User: How does a binder cover a site that combines an exposed strand edge, hydrophobic patches and scattered charges? The target is human BTB/POZ domain-containing protein 19 (BTBD19), and the design is an 81-residue minibinder.

Target sequence: MEPLGLVVHGKAEPFSAALRSLVNNPRYSDVCFVVGQERQEVFAHRCLLACRCNFFQRLLGTEPGPGVPSPVVLSTVPTEAFLAVLEFLYTNSVKLYRHSVLEVLTAAVEYGLEELRELCLQFVVKVLDVDLVCEALQVAVTFGLGQLQERCVAFIEAHSQEALRTRGFLELSAAALLPLLRSDKLCVDEAELVRAARSWARVGAAVLERPVAEVAAPVVKELRLALLAPAELSALEEQNRQEPLIPVEQIVEAWKCHALRRGDEARGAPCRRRRGTLPREHHRFLDLSFK

Starting binder: SKIVFIRIWAWFHSPERIIRYAWEDAREYAEEGYEVWIFIYGGTEEELRRIFEALKELLEKAGLKVRIEIKDGTIWIEARE

A model of the two together, with the target as the first chain:
Amino acid sequence: MEPLGLVVHGKAEPFSAALRSLVNNPRYSDVCFVVGQERQEVFAHRCLLACRCNFFQRLLGTEPGPGVPSPVVLSTVPTEAFLAVLEFLYTNSVKLYRHSVLEVLTAAVEYGLEELRELCLQFVVKVLDVDLVCEALQVAVTFGLGQLQERCVAFIEAHSQEALRTRGFLELSAAALLPLLRSDKLCVDEAELVRAARSWARVGAAVLERPVAEVAAPVVKELRLALLAPAELSALEEQNRQEPLIPVEQIVEAWKCHALRRGDEARGAPCRRRRGTLPREHHRFLDLSFK
Amino acid sequence: SKIVFIRIWAWFHSPERIIRYAWEDAREYAEEGYEVWIFIYGGTEEELRRIFEALKELLEKAGLKVRIEIKDGTIWIEARE
């Protein structure tokens, strides 16, 4: 018969603080990372990394070489985000900040740290605002984080005009922009949305070194040109001649919608007014189709 | 052992620039004895396929020992001498 034992616990904070003191500490370290574009050296301890993270277990192998530690270069993760990952691995806790949480989330996904990923997702949702939401949407689309994507889209739908004016909006991939343009709940006048899409495509054209029309091609059919006033369509045709954005066929279909008074027969997504937008006089024929 | 991890966001660069950056980094680090791991995220499926095919051809012509995959919207490259 084995003796009865009792599990007893020391105080958690002094234990965590002792381990936290080893983060980026050369004392007892046996691996050095070179991190980020600034190439900052970060010292670490193989045993803590390998036992807490299969990615680092594979990366570091089972034995350090004798003598000088071999560097491991992590060229694009910001140092702050990498230090947060180390803190979590060492102490099972980490302080998250709005300015760095998306990079910590990215690292958690890359390193296969499922618990840290979920903690970062919860934090992102809590701190979501107009200036963060588009970058969060891009991360969600990039890594297939469906719950975060839905929360970001809902936030943008509630703050549409503000969100479209952010730098984060201009930097979205086409894949991240599509869910927004498909949304009936996007509370932006369609003429404004066409202007936002052109601004987005111009930034993409400069970055990708491609014509504006080529950048815009994956997304432009989600623009609901039938909702534009005839004067706005005419202005769009002139702009399109000087800087092509939208295929001529799509503009022609919008003119046909107006000319043929297709309210009852043109009930597809391209004619449907976005919810929360003010009706305009030329929408009267389109609104008849809701009956 | 020496390892370098390189992350590239595909929607921030033209495919031609991505191919050049990835190729130059892989060659330079491999010549210094590094095992090179490059992760390229985002971009359209067509753009990623173009990048994948071009990098595979360049790295193989250079005589590097290469494993390259496209998976879940990501290109993953492992290269060494």
């Amino acid at each position: 018969m084995e003796p009865l034992g009792l599990v007893v616990h020391g105080k958690a904070e002094p234990f965590s603080a002792a381990l936290r003191s080893l983060v980026n500490n050369p004392r007892y370290s046996d691996v050095c990372f070179v991190v980020g574009q600034e190439r900052q050296e970060v010292f670490a301890h193989r045993c803590l990394l390998a036992c807490r993270c299969n990615f680092f277990q594979r990366l570091l192998g089972t034995e350090p070489g004798p003598g000088v530690p071999s560097p491991v270069v992590l060229s694009t993760v910001p140092t702050e985000a990498f230090l947060a990952v180390l803190e979590f691995l060492y102490t099972n806790s980490v302080k998250l900040y709005r300015h760095s949480v998306l990079e910590v989330l990215t690292a958690a996904v890359e390193y296969g740290l499922e618990e840290l990923r979920e903690l970062c997702l919860q934090f992102v949702v809590k701190v979501l605002d107009v200036d963060l939401v588009c970058e969060a949407l891009q991360v969600a689309v990039t890594f297939g984080l469906g719950q975060l994507q839905e929360r970001c889209v809902a936030f943008i739908e509630a703050h549409s005009q503000e969100a479209l004016r952010t730098r984060g909006f201009l930097e979205l991939s086409a894949a991240a922009l599509l869910p927004l343009l498909r949304s009936d709940k996007l509370c932006v006048d369609e003429a404004e949305l066409v202007r936002a899409a052109r601004s987005w495509a111009r930034v993409g054209a400069a970055v990708l070194e491609r014509p504006v029309a080529e950048v815009a091609a994956p997304v432009v059919k989600e623009l609901r040109l039938a909702l534009l006033a005839p004067a706005e369509l005419s202005a769009l045709e002139e702009q399109n001649r000087q800087e092509p954005l939208i295929p001529v066929e799509q503009i022609v279909e919008a003119w046909k919608c107006h000319a043929l008074r297709r309210g009852d027969e043109a009930r597809g997504a391209p004619c449907r007014r976005r919810r929360g937008t003010l009706p305009r006089e030329h929408h009267r024929f389109l609104d008849l189709s809701f009956k | 052992s020496k390892i370098v991890f390189i992350r590239i966001w595909a929607w921030f660069h033209s495919p031609e620039r991505i191919i050049r950056y990835a190729w130059e980094d892989a060659r330079e680090y491999a010549e210094e004895g590094y095992e090179v791991w490059i992760f390229i995220y985002g971009g359209t499926e067509e753009e990623l396929r173009r990048i994948f095919e071009a990098l595979k051809e360049l790295l193989e012509k250079a005589g590097l020992k290469v494993r390259i995959e496209i998976k879940d919207g990501t290109i993953w490259i492992e290269a060494r001498e």

Expert: It has to match backbone hydrogen bonds, shape and charge together. Here the binder's first strand pairs with target Val73 and Ser75. Binder Phe5, Trp9, Trp37 and Tyr41 cover hydrophobic surface, while Arg7 forms salt bridges with target Glu103 and Glu110. All structures and outcomes discussed here are computed predictions, unverified by measurement.

User: With H13F, P15K and F39R, would the binder hold the target more firmly?

Expert: No, it is predicted to hold about as firmly as before. Binder loop position 13 still grazes target Leu208, and position 15, in the first helix, still grazes target Arg210. On the second strand, Phe39 brushes target Glu110, whereas Arg39 sits near target Arg58, a potentially repulsive pairing. The starting design remains the current lead.

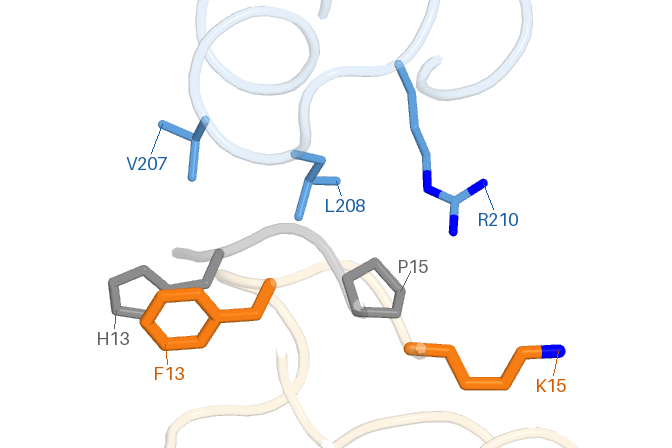
H13F and P15K, with old side chains in gray, new ones in orange, and target Val207, Leu208 and Arg210 in blue. Here and below, any dashes link polar atoms that lie close in one sampled model; the text follows the consensus of the predictions, so the two can differ.

User: Tell me plainly whether F12L, W23L and D25E help or harm binding.

Expert: They help greatly in the prediction, and this candidate becomes the current lead. Binder Phe12, in a loop, rests against target Glu171, while Leu12 only skims Glu171, Val207 and Leu208. An aromatic ring may be a poor neighbor for that carboxylate. Binder helix positions 23 and 25 make no lasting target contact before or after, but their edits could share the credit.

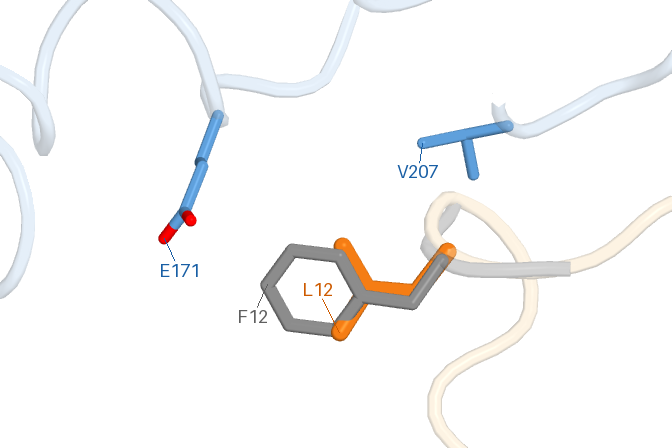
F12L beside target Glu171 and Val207.

User: Is the candidate with L12K, L23W and E35Y worth pursuing?

Expert: Yes, it is predicted to bind slightly better and becomes the current lead. Binder Lys12 keeps only a light touch on target Val207, with no salt bridge to Glu171. A flexible, charged side chain may suit so lightly engaged a position. Neither the restored Trp23 nor Tyr35, on the binder's second strand, steadily meets the target.

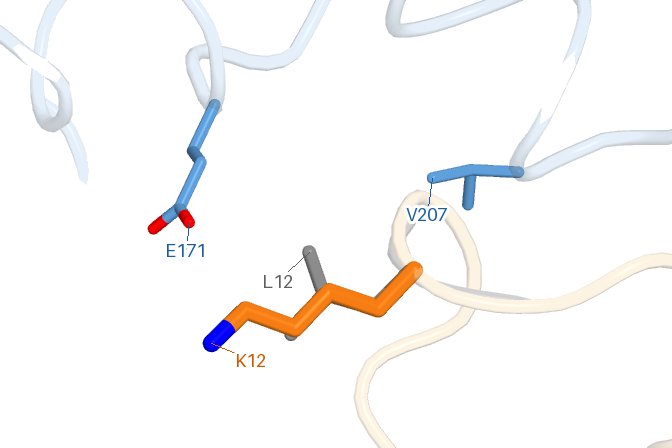
L12K beside target Glu171 and Val207.

User: Imagine the current lead with only A10V, K12R and Y35L changed. How would its affinity compare?

Expert: Predicted affinity is slightly lower, so the edits are dropped. Binder loop residues Val10 and Arg12 graze target Leu208 and Val207 respectively, as their predecessors do, and position 35 stays off the interface. Binder Trp9 gains contact with target Thr142 while Ile3 loses target Val72, a trade that does not clearly explain the decline.

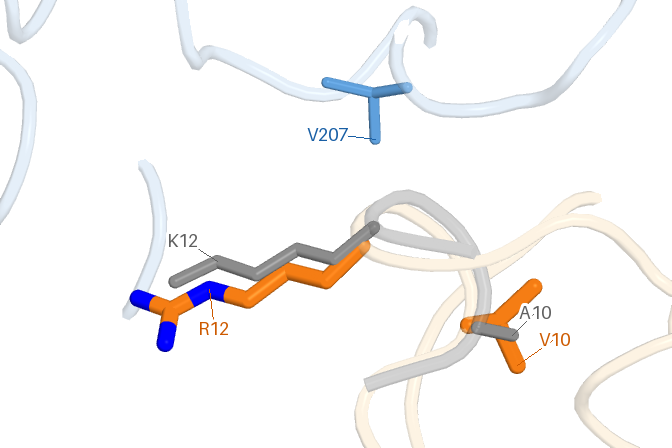
K12R and A10V with target Val207.

User: Would A10L, K12R and Y35E give a firmer hold?

Expert: No, the modelled hold is about the same, and the current lead stays. Despite its size, binder Leu10 only brushes target Leu208, as alanine does. Arg12 adds a faint touch on that same leucine, and Glu35 finds no steady partner.

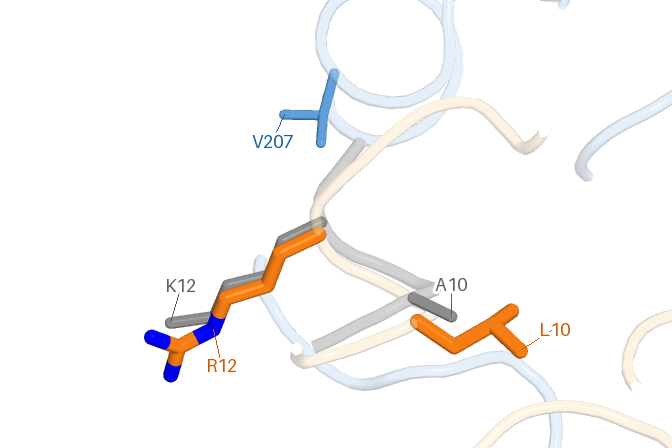
K12R and A10L with target Val207.

User: Do K12Y, Y35E and T74R help or harm?

Expert: They harm predicted binding severely and are discarded. Binder Tyr12 skims target Glu171 and Leu208 as well as Val207, and binder Ser14 loses its packing against Leu208. On the fourth strand, Arg74 forms a hydrogen bond to the backbone of target Phe143, which threonine lacks. Y35E also appears in the previous, neutral candidate, so suspicion falls on the other edits. A ring at position 12 may again be unfavorable, though Arg74 cannot be cleared.

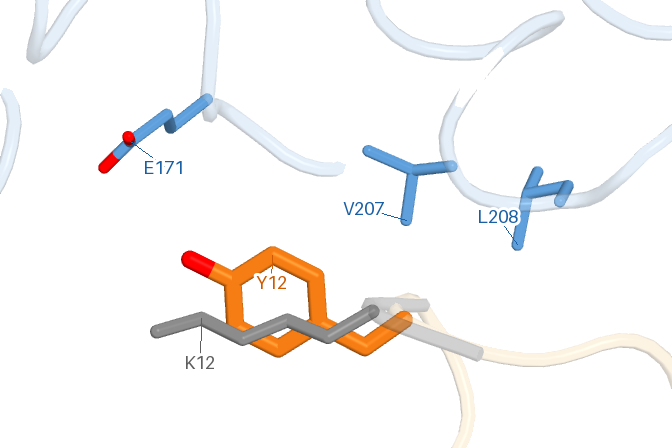
K12Y beside target Glu171, Val207 and Leu208.

User: Is a candidate with K12R, Y21R and Y35I worth pursuing?

Expert: Not for binding, which is predicted to be unchanged. Arg21, in the binder's first helix, newly grazes target Thr76, and binder Arg7 gains a hydrogen bond to that residue's backbone, but Ile3 loses target Val72. Binder Arg12 stays peripheral and Ile35 has no steady contact. The current lead stands.

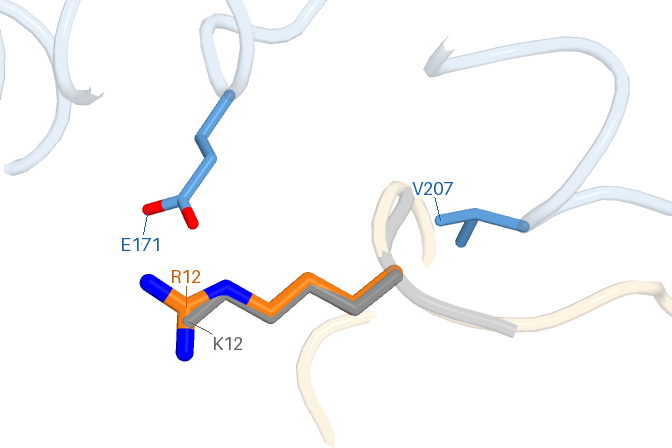
K12R beside target Glu171 and Val207.

User: How would affinity compare with K12R, H13W and Y35E?

Expert: It is computed to be slightly lower, so these are not kept. Binder His13 brushes target Val207 and Leu208, whereas Trp13 brushes only Leu208, and neighboring Ser14 loses its packing there. Arg12 makes only glancing contacts and Glu35 no steady ones. The bulky indole may disturb the loop, although its effect is not isolated.

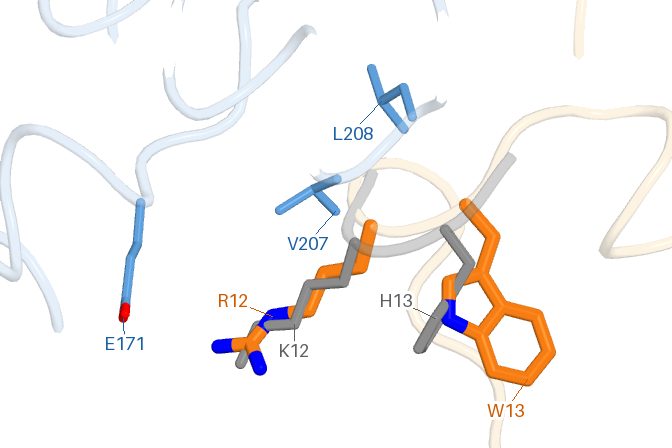
K12R and H13W near target Glu171, Val207 and Leu208.

User: With K2T and F39R, would the binder hold on more firmly?

Expert: Yes, more firmly in the prediction, and this becomes the current lead. Binder Lys2 merely skims target Ser70 and Pro71, while Thr2 nestles against Ser70 and Val72. Threonine favors an extended backbone, which may suit this spot just before the paired strand. Binder Phe39 has no steady contact in this background, but Arg39 donates a hydrogen bond to the backbone of target Glu110. Binder Tyr29 also gains packing against target Val73, and Tyr34 and Arg7 gain hydrogen bonds to target Pro71 and Thr76 respectively. F39R sits differently in the first, neutral candidate, so its value may depend on context, and neither edit earns sole credit.

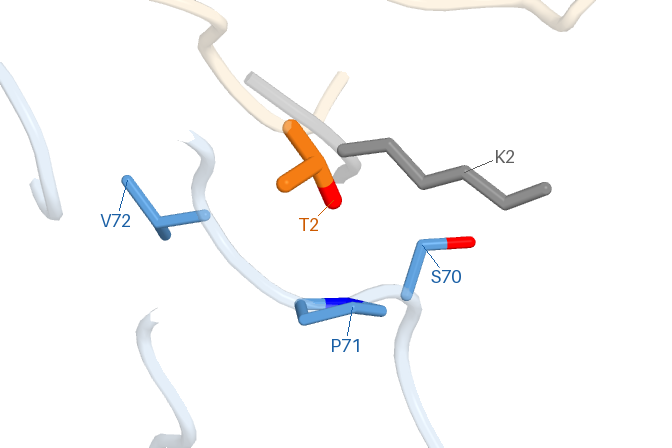
K2T beside target Ser70, Pro71 and Val72.

User: Tell me whether E25M and R50E help or harm.

Expert: Neither, really, as modelled, so the current lead stays. Arg50, in the binder's second helix, lies near the like charge of target Arg210, and Glu50 turns that into a salt bridge. Binder position 25 remains off the interface. Water may screen the charge pair enough that it adds little.

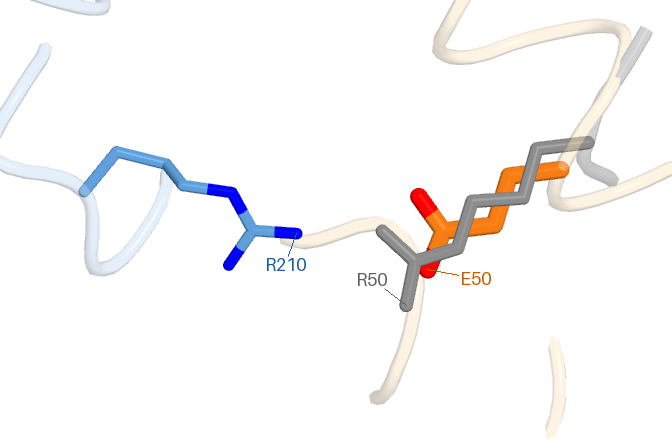
R50E beside target Arg210.

User: Is the candidate with V4I, W11H and R50D worth pursuing?

Expert: No, it is predicted to bind worse and is set aside. Binder loop residue Trp11 lies against target Gln138, Thr142 and Ser173, and the smaller His11 loses Thr142. Ile4 keeps valine's contact with target Val73, but nearby Thr2 loses packing with target Ser70 and Val72, and Phe5 with target Phe55. Binder Asp50 has no steady partner. Reduced packing plausibly outweighs the new hydrogen bonds from binder Thr2 and Arg7, though no single edit can be blamed.

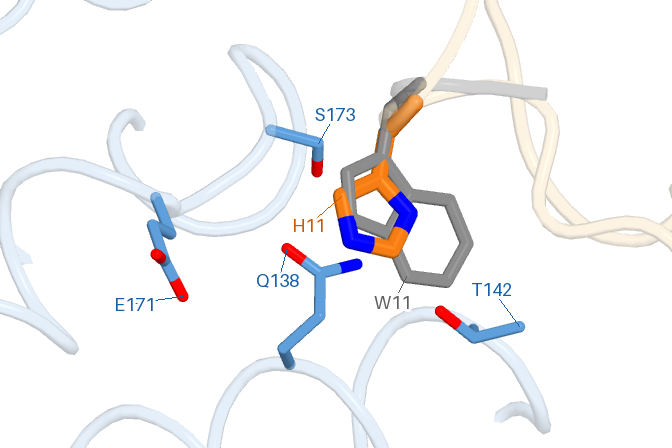
W11H among target Gln138, Thr142, Glu171 and Ser173.

User: Imagine changing only F52L. How would affinity compare?

Expert: Expected affinity is comparable, and the edit is not kept. Neither side chain at this second-helix position steadily touches the target. Elsewhere, binder Glu78 gains a salt bridge with target Arg58 while Arg7 loses its bridge to target Glu103, perhaps an even exchange.

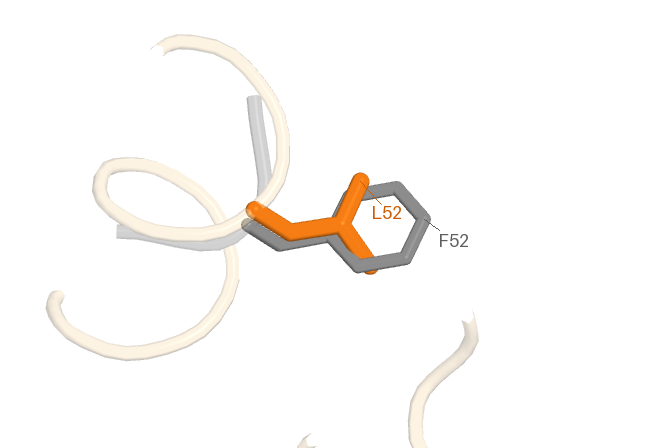
F52L, with no target residue close enough to be drawn.

User: Would R67E and W76Y tighten the hold?

Expert: No, the predicted hold is much the same, so the current lead stands. These positions on the binder's third and fourth strands make no lasting target contact before or after, which may be why a charge reversal and a smaller ring are tolerated.

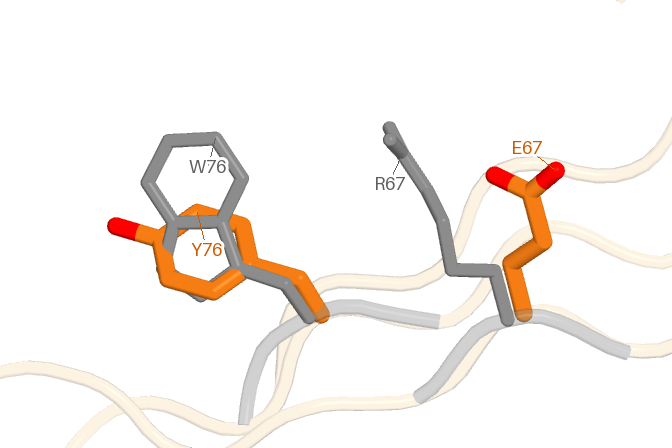
R67E and W76Y, with no target residue near enough to be drawn.

User: Do T44S and I68V help or harm?

Expert: Neither, by the prediction, and they are not carried forward. Binder Ser44, in a loop, gives up threonine's faint touch on target Pro218, while third-strand position 68 stays off the interface. Each edit removes just a methyl group, apparently a dispensable one.

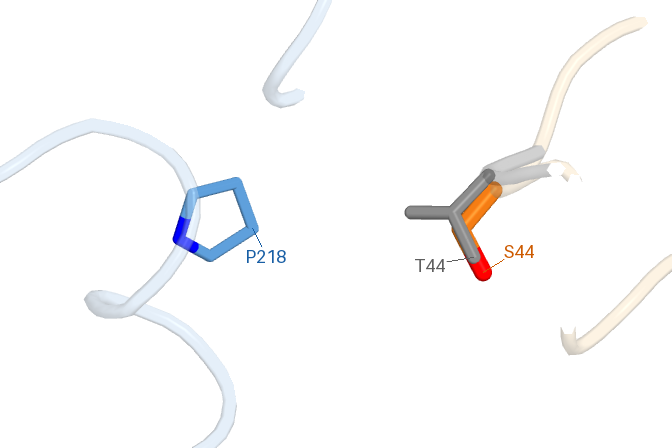
T44S near target Pro218.

User: Which design is best overall?

Expert: It is the current lead, which differs from the start by K2T, F12K, D25E, E35Y and F39R. It is predicted to bind far better than the start, with a confidently modelled interface.

Final binder: STIVFIRIWAWKHSPERIIRYAWEEAREYAEEGYYVWIRIYGGTEEELRRIFEALKELLEKAGLKVRIEIKDGTIWIEARE

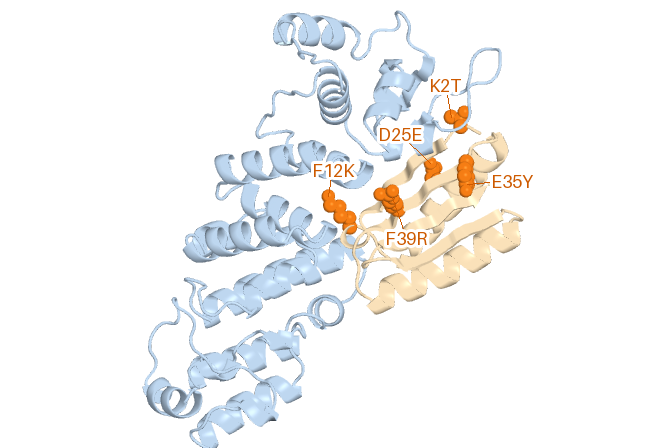
The final complex, with the target in pale blue, the binder in pale orange, and side chains that differ from the start as orange spheres.

User: What does this target want from a binder?

Expert: The predictions favor a strand paired with target Val73 and Ser75, with hydrophobic side chains at binder positions 3 to 5. Binder Phe5 and Trp37 cover target Phe55, Trp9 and Tyr41 cover target Thr142 and Phe143, and Arg7 meets target Glu103 and Glu110. Binder Glu16 and Arg17 pair with target Arg210 and Glu209. Most of these positions are never edited, so their importance is inferred from contacts.

Among edited binder positions, the predictions favor Thr2 together with Arg39, a broad tryptophan ring at 11, and lysine or leucine at 12. They lean against an aromatic at 12 or histidine at 11, though each comes bundled with other edits. They show no reward for extra bulk at 10 or 13, or for an added salt bridge at 50.